# Mutations in a minibinder against an Escherichia coli hydrolase

The target was a hydrolase from Escherichia coli, with the sequence: MLQFRIAASRPSVTVSAVNIGSMFRNGWENNVKSIDALPYVEAGSNARTSDISSGEYAVMPLAPMKESDAPNEELRQAWEYYHTPRAQYPTAPGYATLRSLNQIITYDAYHMAEVYLTQPMQIVAGSQAGSKWMSDDLYDRASSQDKRYHIVEGANHMDLYDGKAYVAEAISVLAPFFEETL

The starting minibinder was: PFRLVFFSSTDPNGNPTVMLLIDRDTRLVIFALFDADGEKATFYRVDKDSGKPEELESNMSLDEFLKKHGIKLR

Predicted starting complex, target first:
Amino acid sequence: MLQFRIAASRPSVTVSAVNIGSMFRNGWENNVKSIDALPYVEAGSNARTSDISSGEYAVMPLAPMKESDAPNEELRQAWEYYHTPRAQYPTAPGYATLRSLNQIITYDAYHMAEVYLTQPMQIVAGSQAGSKWMSDDLYDRASSQDKRYHIVEGANHMDLYDGKAYVAEAISVLAPFFEETL
Amino acid sequence: PFRLVFFSSTDPNGNPTVMLLIDRDTRLVIFALFDADGEKATFYRVDKDSGKPEELESNMSLDEFLKKHGIKLR
Repeated sequence: MLQFRIAASRPSVTVSAVNIGSMFRNGWENNVKSIDALPYVEAGSNARTSDISSGEYAVMPLAPMKESDAPNEELRQAWEYYHTPRAQYPTAPGYATLRSLNQIITYDAYHMAEVYLTQPMQIVAGSQAGSKWMSDDLYDRASSQDKRYHIVEGANHMDLYDGKAYVAEAISVLAPFFEETL
Repeated sequence: PFRLVFFSSTDPNGNPTVMLLIDRDTRLVIFALFDADGEKATFYRVDKDSGKPEELESNMSLDEFLKKHGIKLR
């Protein structure tokens, strides 16, 4: 799971942005209208009840554990990154509690960005990332006078974590940005 | 002096995947690509004219890299 990070110091940088609340409300590729969140709300409510009787927290994987479990290409790419030798490791927790879904669905990582996100900012996203719409959304909502958006042609969401050429392209944009704004 | 100006992470433990270090005095740019567990990385220098990454070190922790190269972060 990618955590959205806003640097504690100015300026602000985001690469392959994720808004996890929006992911559950609208789907990974923004291809789901809003009402599809109800099954997740129901699952969270049921887990709250069953967790009490069982004494354990039910969990869900954050990326499909098997390729065949992936409902679309974006989640297949997440499986390939997190659960194969590309980036797997034994101690990484890849789970969320089911009971937390009710809170996650109402969560907005970009909350109040239209008002408070005013520092210079640079966004980088891959052209083939299903999550690009979340970067688009951050860019649109930020109030920064100096906001920049660079697209790495050919990269998917995961490629900006470990793809040497794609990361080098991102760095070629980020380094001058920091030199200008720090 | 080098400053850590950016890092990214893919899990709730905060293990890094990419770090970017910039020395504003010399304008040297270094980035690191970390292993899945965030402990060891490959470190690259970026040629500003070509943008081409040149590998400096591999299979090395951040602390080992900083120590070997006499780098103090600020």

All structures and effects described here were predicted by computation, and none was measured in the laboratory.

## D11->N

The first candidate, D11->N, left predicted affinity essentially unchanged. In the binder's first strand, D11 had hydrogen-bonded to target Y89, whereas the neutral amide found no lasting partner. Binder T10 gained a hydrogen bond to target Y81, perhaps in compensation, while binder V18 lost touch with target V167. The starting design remained the parent sequence.

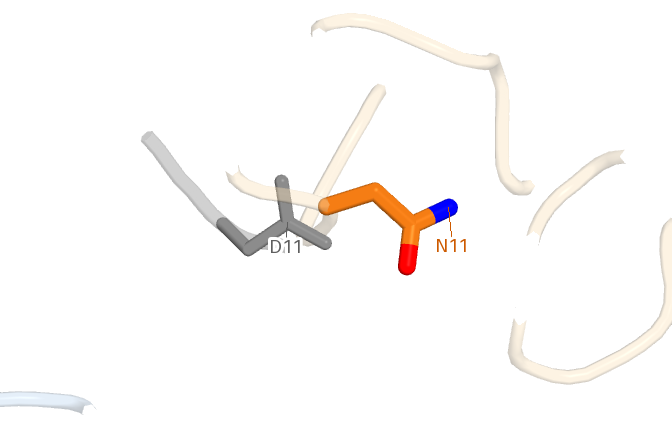
D11->N with the old binder superimposed on the new pose, the old side chain gray and the new orange; target residues, blue in close-ups, are too distant to appear. The close-ups each come from a single predicted structure, whose polar contacts are dashed; the text counts only contacts that most of the models share.

## T10->E

T10->E brought a predicted loss and was dropped. The threonine had rested against target Y81, Y82 and Y161. Glutamate hydrogen-bonded to Y161 and, through its backbone, to Y82, but packed against Y161 alone. Binder V5 also left target L182. The new bonds apparently did not repay the lost packing.

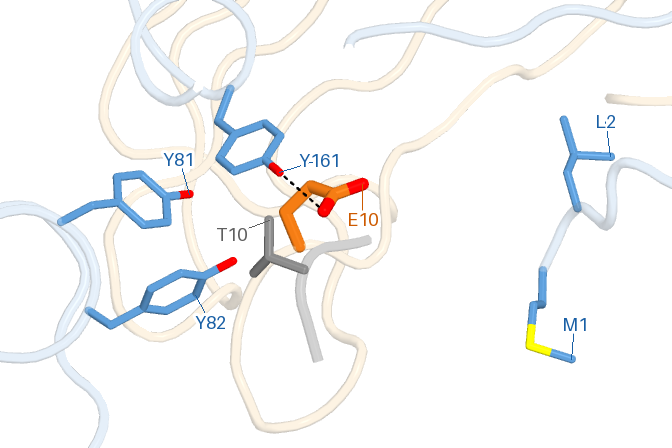
T10->E beside target Y81, Y82 and Y161.

## T17->E

Predicted affinity was lower with T17->E, which was set aside. This second-strand threonine had only grazed target Y81 and Y161, yet the glutamate variant could not be placed reliably. The site may accommodate a longer side chain poorly.

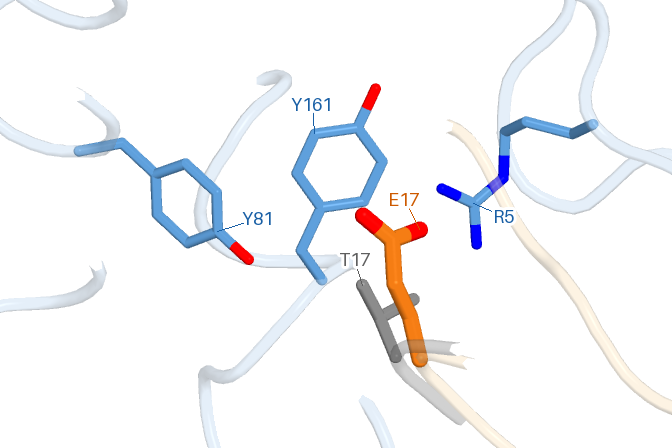
T17->E near target R5, Y81 and Y161.

## R3->N

R3->N produced a predicted loss and was not kept. The loop arginine had brushed target L182, and asparagine held no contact. The binder shifted: its F6 reached target F4, but its V5 and T10 left target L182 and Y81, respectively. That movement may have mattered more than the faint original contact.

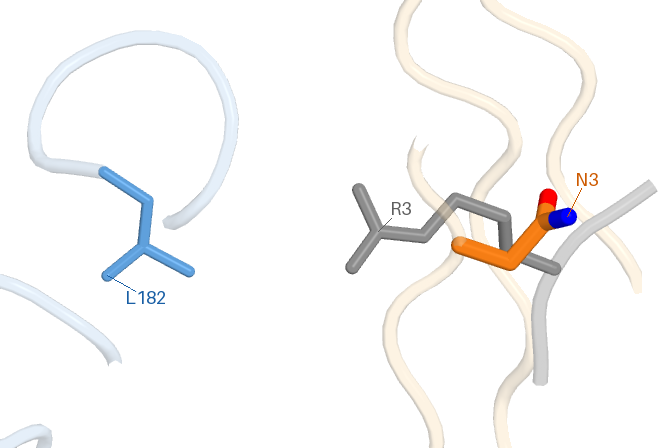
R3->N near target L182.

## K48->A

With K48->A, predicted affinity held level, and the parent sequence stood. Neither residue engaged the target consistently from this binder loop, so removing the charge appeared to cost nothing.

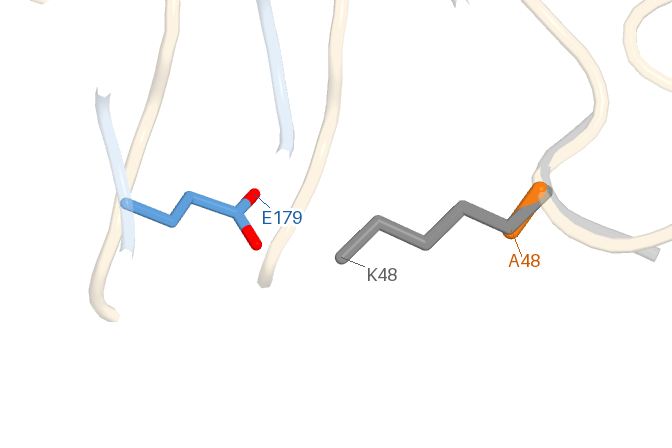
K48->A near target E179.

## L20->R

L20->R caused a large predicted loss and was discarded. From the second strand, leucine had lain against target I171, L174 and F178. With arginine, no credible binding arrangement emerged, probably because this nonpolar surface could not compensate for stripping water from a charged group.

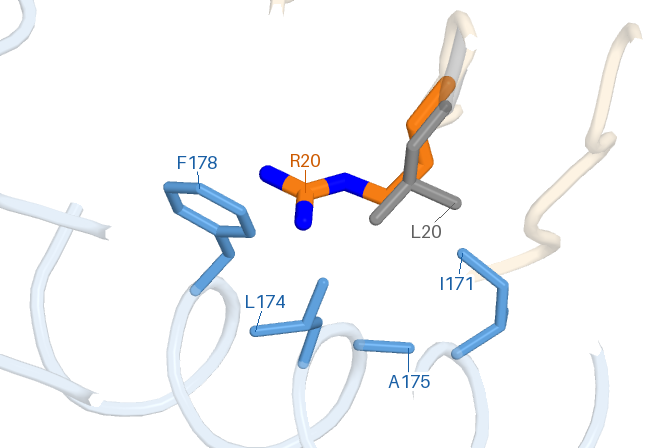
L20->R, superimposed on the earlier pose, facing target I171, L174, A175 and F178.

## F31->Q

Predicted affinity was much lower after F31->Q, and the mutation was abandoned. The third-strand phenylalanine had covered V167, A168 and I171 on a target helix. The glutamine variant had no dependable pose, suggesting that a polar amide was a poor substitute for a broad hydrophobic ring.

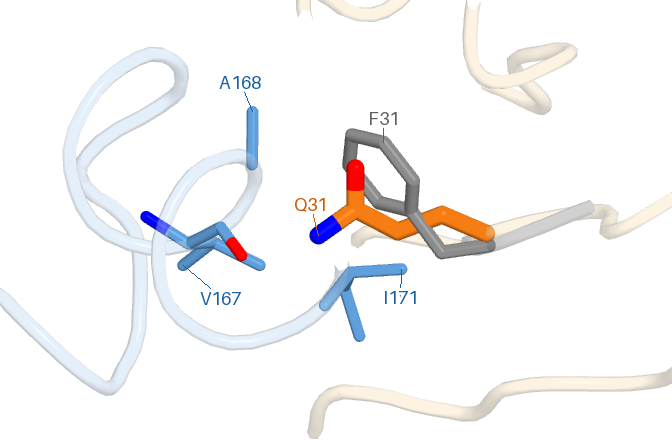
F31->Q, superimposed on the earlier pose, opposite target V167, A168 and I171.

## R27->K

R27->K made no appreciable difference to predicted affinity and was not adopted. The third-strand arginine had formed a salt bridge with target E179. Lysine preserved it and also leaned against the glutamate, so either positive group seemed adequate.

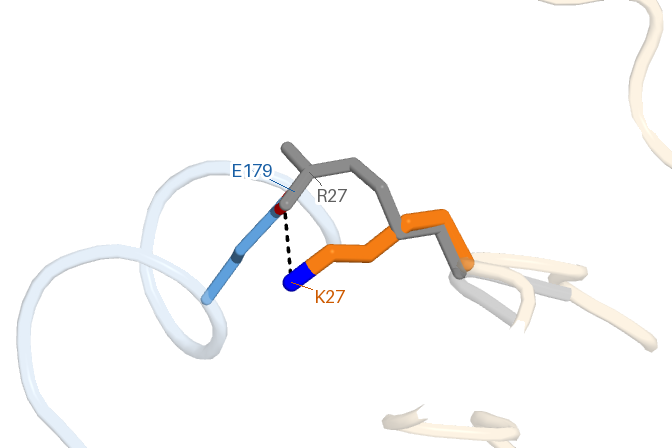
R27->K beside target E179.

## N13->F

N13->F gave a predicted gain and entered the parent sequence. The loop asparagine had only skimmed target T91. Phenylalanine offered more nonpolar surface but made no persistent contact in this candidate, leaving the gain unexplained.

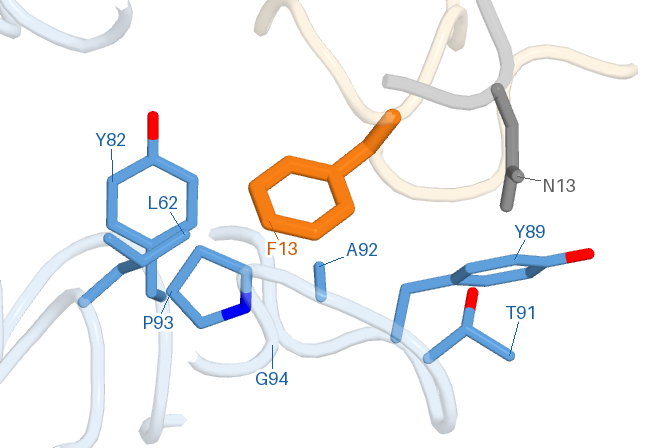
N13->F near target L62, Y82, Y89, T91 and P93.

## L4->F, F13->V and D37->Q

Together, L4->F, F13->V and D37->Q lowered predicted affinity, and none was retained. Binder position 4, in the first strand, made no stable contact before or after. In the loops, V13 acquired a contact with target P93, and Q37 lay against target Y89 as aspartate had. The binder moved, its L33 reaching target D162, while its V5 and F6 left target F178 and its T10 left target Y82. The lost packing may explain the result, but no single mutation could be blamed.

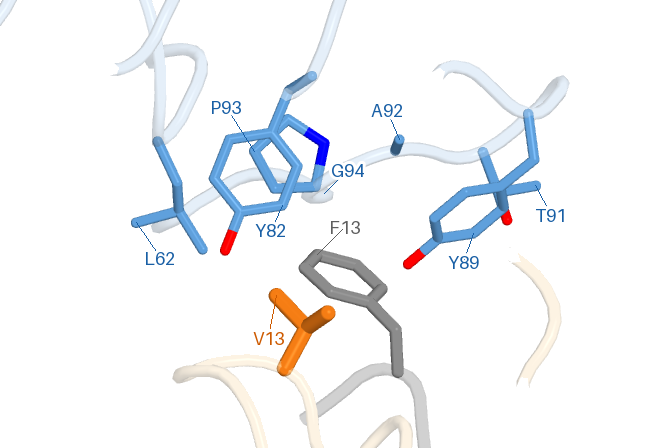
F13->V near target L62, Y82, Y89 and P93.

## F7->M, N15->H and V46->L

A predicted gain followed F7->M, N15->H and V46->L, and all three joined the parent sequence. In the first strand, F7 had grazed target R5, and methionine held no contact. In a loop, H15 settled against target Y89, where asparagine had been unengaged. In the fourth strand, V46 had scarcely reached target I171, whereas the longer leucine packed against I171 and S172.

Binder K48 also gained a salt bridge to target E179, while binder D37 left target Y89. Fuller packing plausibly helped, although the individual contributions were not separated.

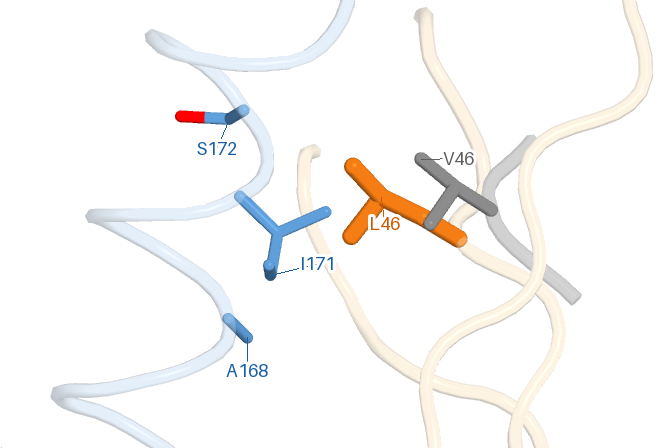
V46->L against target A168, I171 and S172.

## T17->Y

The T17->Y candidate had lower predicted affinity and went no further. Threonine by then packed against target Y161, a contact that tyrosine failed to keep. As with glutamate, a larger residue seemed less suitable than the compact, branched original.

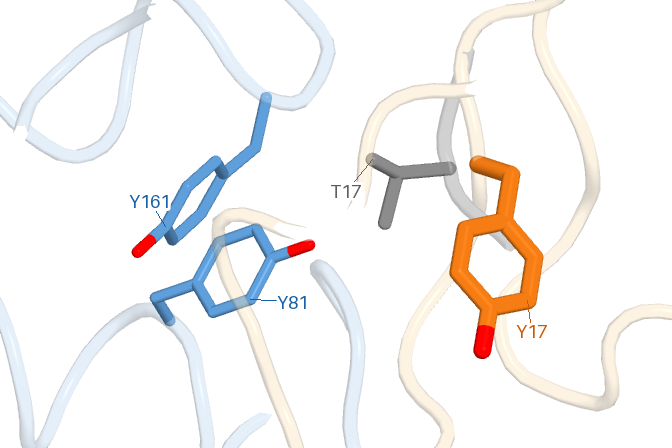
T17->Y near target Y81 and Y161.

## Y44->P

Y44->P led to a large predicted loss and was rejected. The fourth-strand tyrosine had lain against target K164, and the proline variant could not be docked convincingly. Besides removing the ring, proline may have disrupted the sheet, since it lacks a backbone amide hydrogen.

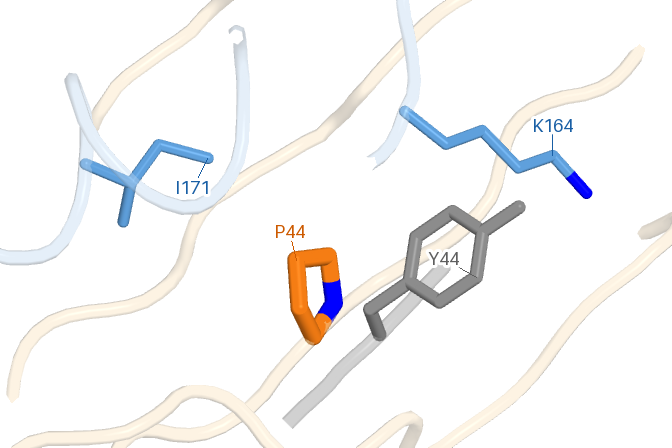
Y44->P near target K164 and I171.

## R3->G, H15->R and V18->Q

Combining R3->G, H15->R and V18->Q lowered predicted affinity sharply, so the parent sequence stayed. Binder G3 lost arginine's light touch on target L182, and binder R15 exchanged packing on target Y89 for a hydrogen bond to the backbone of target A87. In the second strand, Q18 kept valine's contact with target V167 and bonded to the backbone of target L160 and Y161.

The pose changed: binder M7 reached target F178 and binder F13 reached target L62 and Y82, but binder V5 and F6 left F178, and F6 also left target L174. Added hydrogen bonds again failed to secure a predicted gain, though the cause could not be assigned to one mutation.

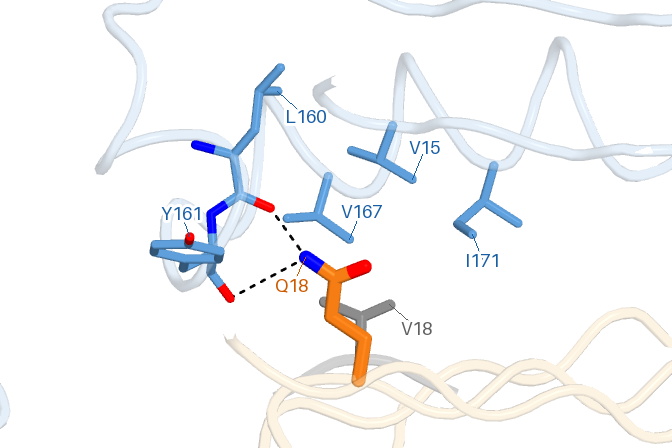
V18->Q among target L160, Y161, V167 and I171.

## P12->D

Predicted affinity was higher with P12->D, which was carried forward. The loop proline had just brushed target M1. Aspartate packed against target M1, Y82 and Y161, hydrogen-bonded to target Y82, H157 and Y161, and bonded to Y82 through its backbone as well. This cluster of potential donors probably suited a short carboxylate.

As the binder shifted, its M7 met target F178, and its D11 packed on target Y82 and bonded to Y89. Binder F6 left target L174 and F178, and binder T10 left target Y81.

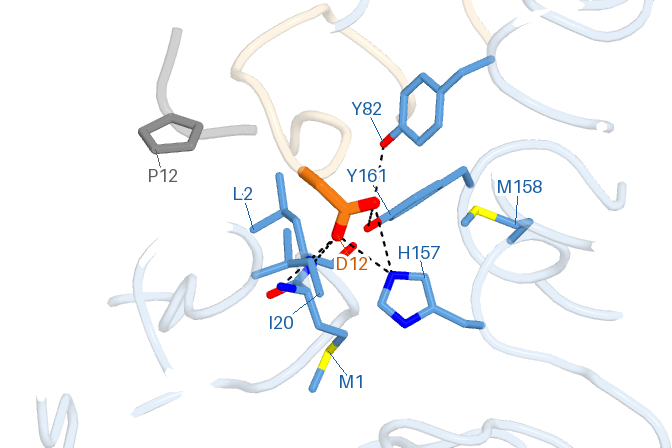
P12->D beside target M1, Y82, H157 and Y161, with the old binder superimposed on the new pose.

## What the predictions favored

The best design combined F7->M, P12->D, N13->F, N15->H and V46->L. Its interface was modelled with confidence, and its predicted affinity was far higher than at the start.

Final sequence: PFRLVFMSSTDDFGHPTVMLLIDRDTRLVIFALFDADGEKATFYRLDKDSGKPEELESNMSLDEFLKKHGIKLR

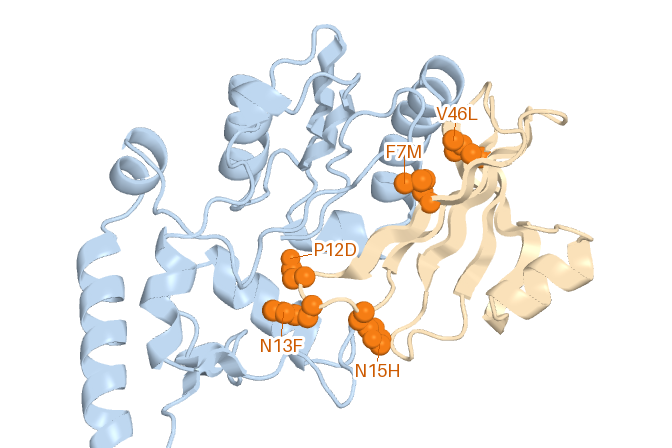
The final complex, with the target pale blue, the binder pale orange and the mutated side chains as orange spheres.

The predictions favored hydrophobic coverage of the target's helical surface from V167 to F178. Binder L20 and F31 appeared central, accompanied by M7, V18, I22, V29 and L46, while binder Y44 lay against target K164.

At the target's tyrosine-rich patch, they favored aspartate at binder position 12, facing Y82, H157 and Y161, and a compact threonine at 17. Phenylalanine was preferred to asparagine at 13 and ultimately packed against target L62, Y82 and P93. Binder H15 met target Y89, although its benefit was never isolated. Binder positions 11, 27 and 48 tolerated the substitutions tried early on.

The predictions argued against charged or polar residues at binder positions 20 and 31, proline at 44, larger side chains at 17, asparagine at 3, and hydrogen bonds bought at the expense of packing, as with glutamate at 10.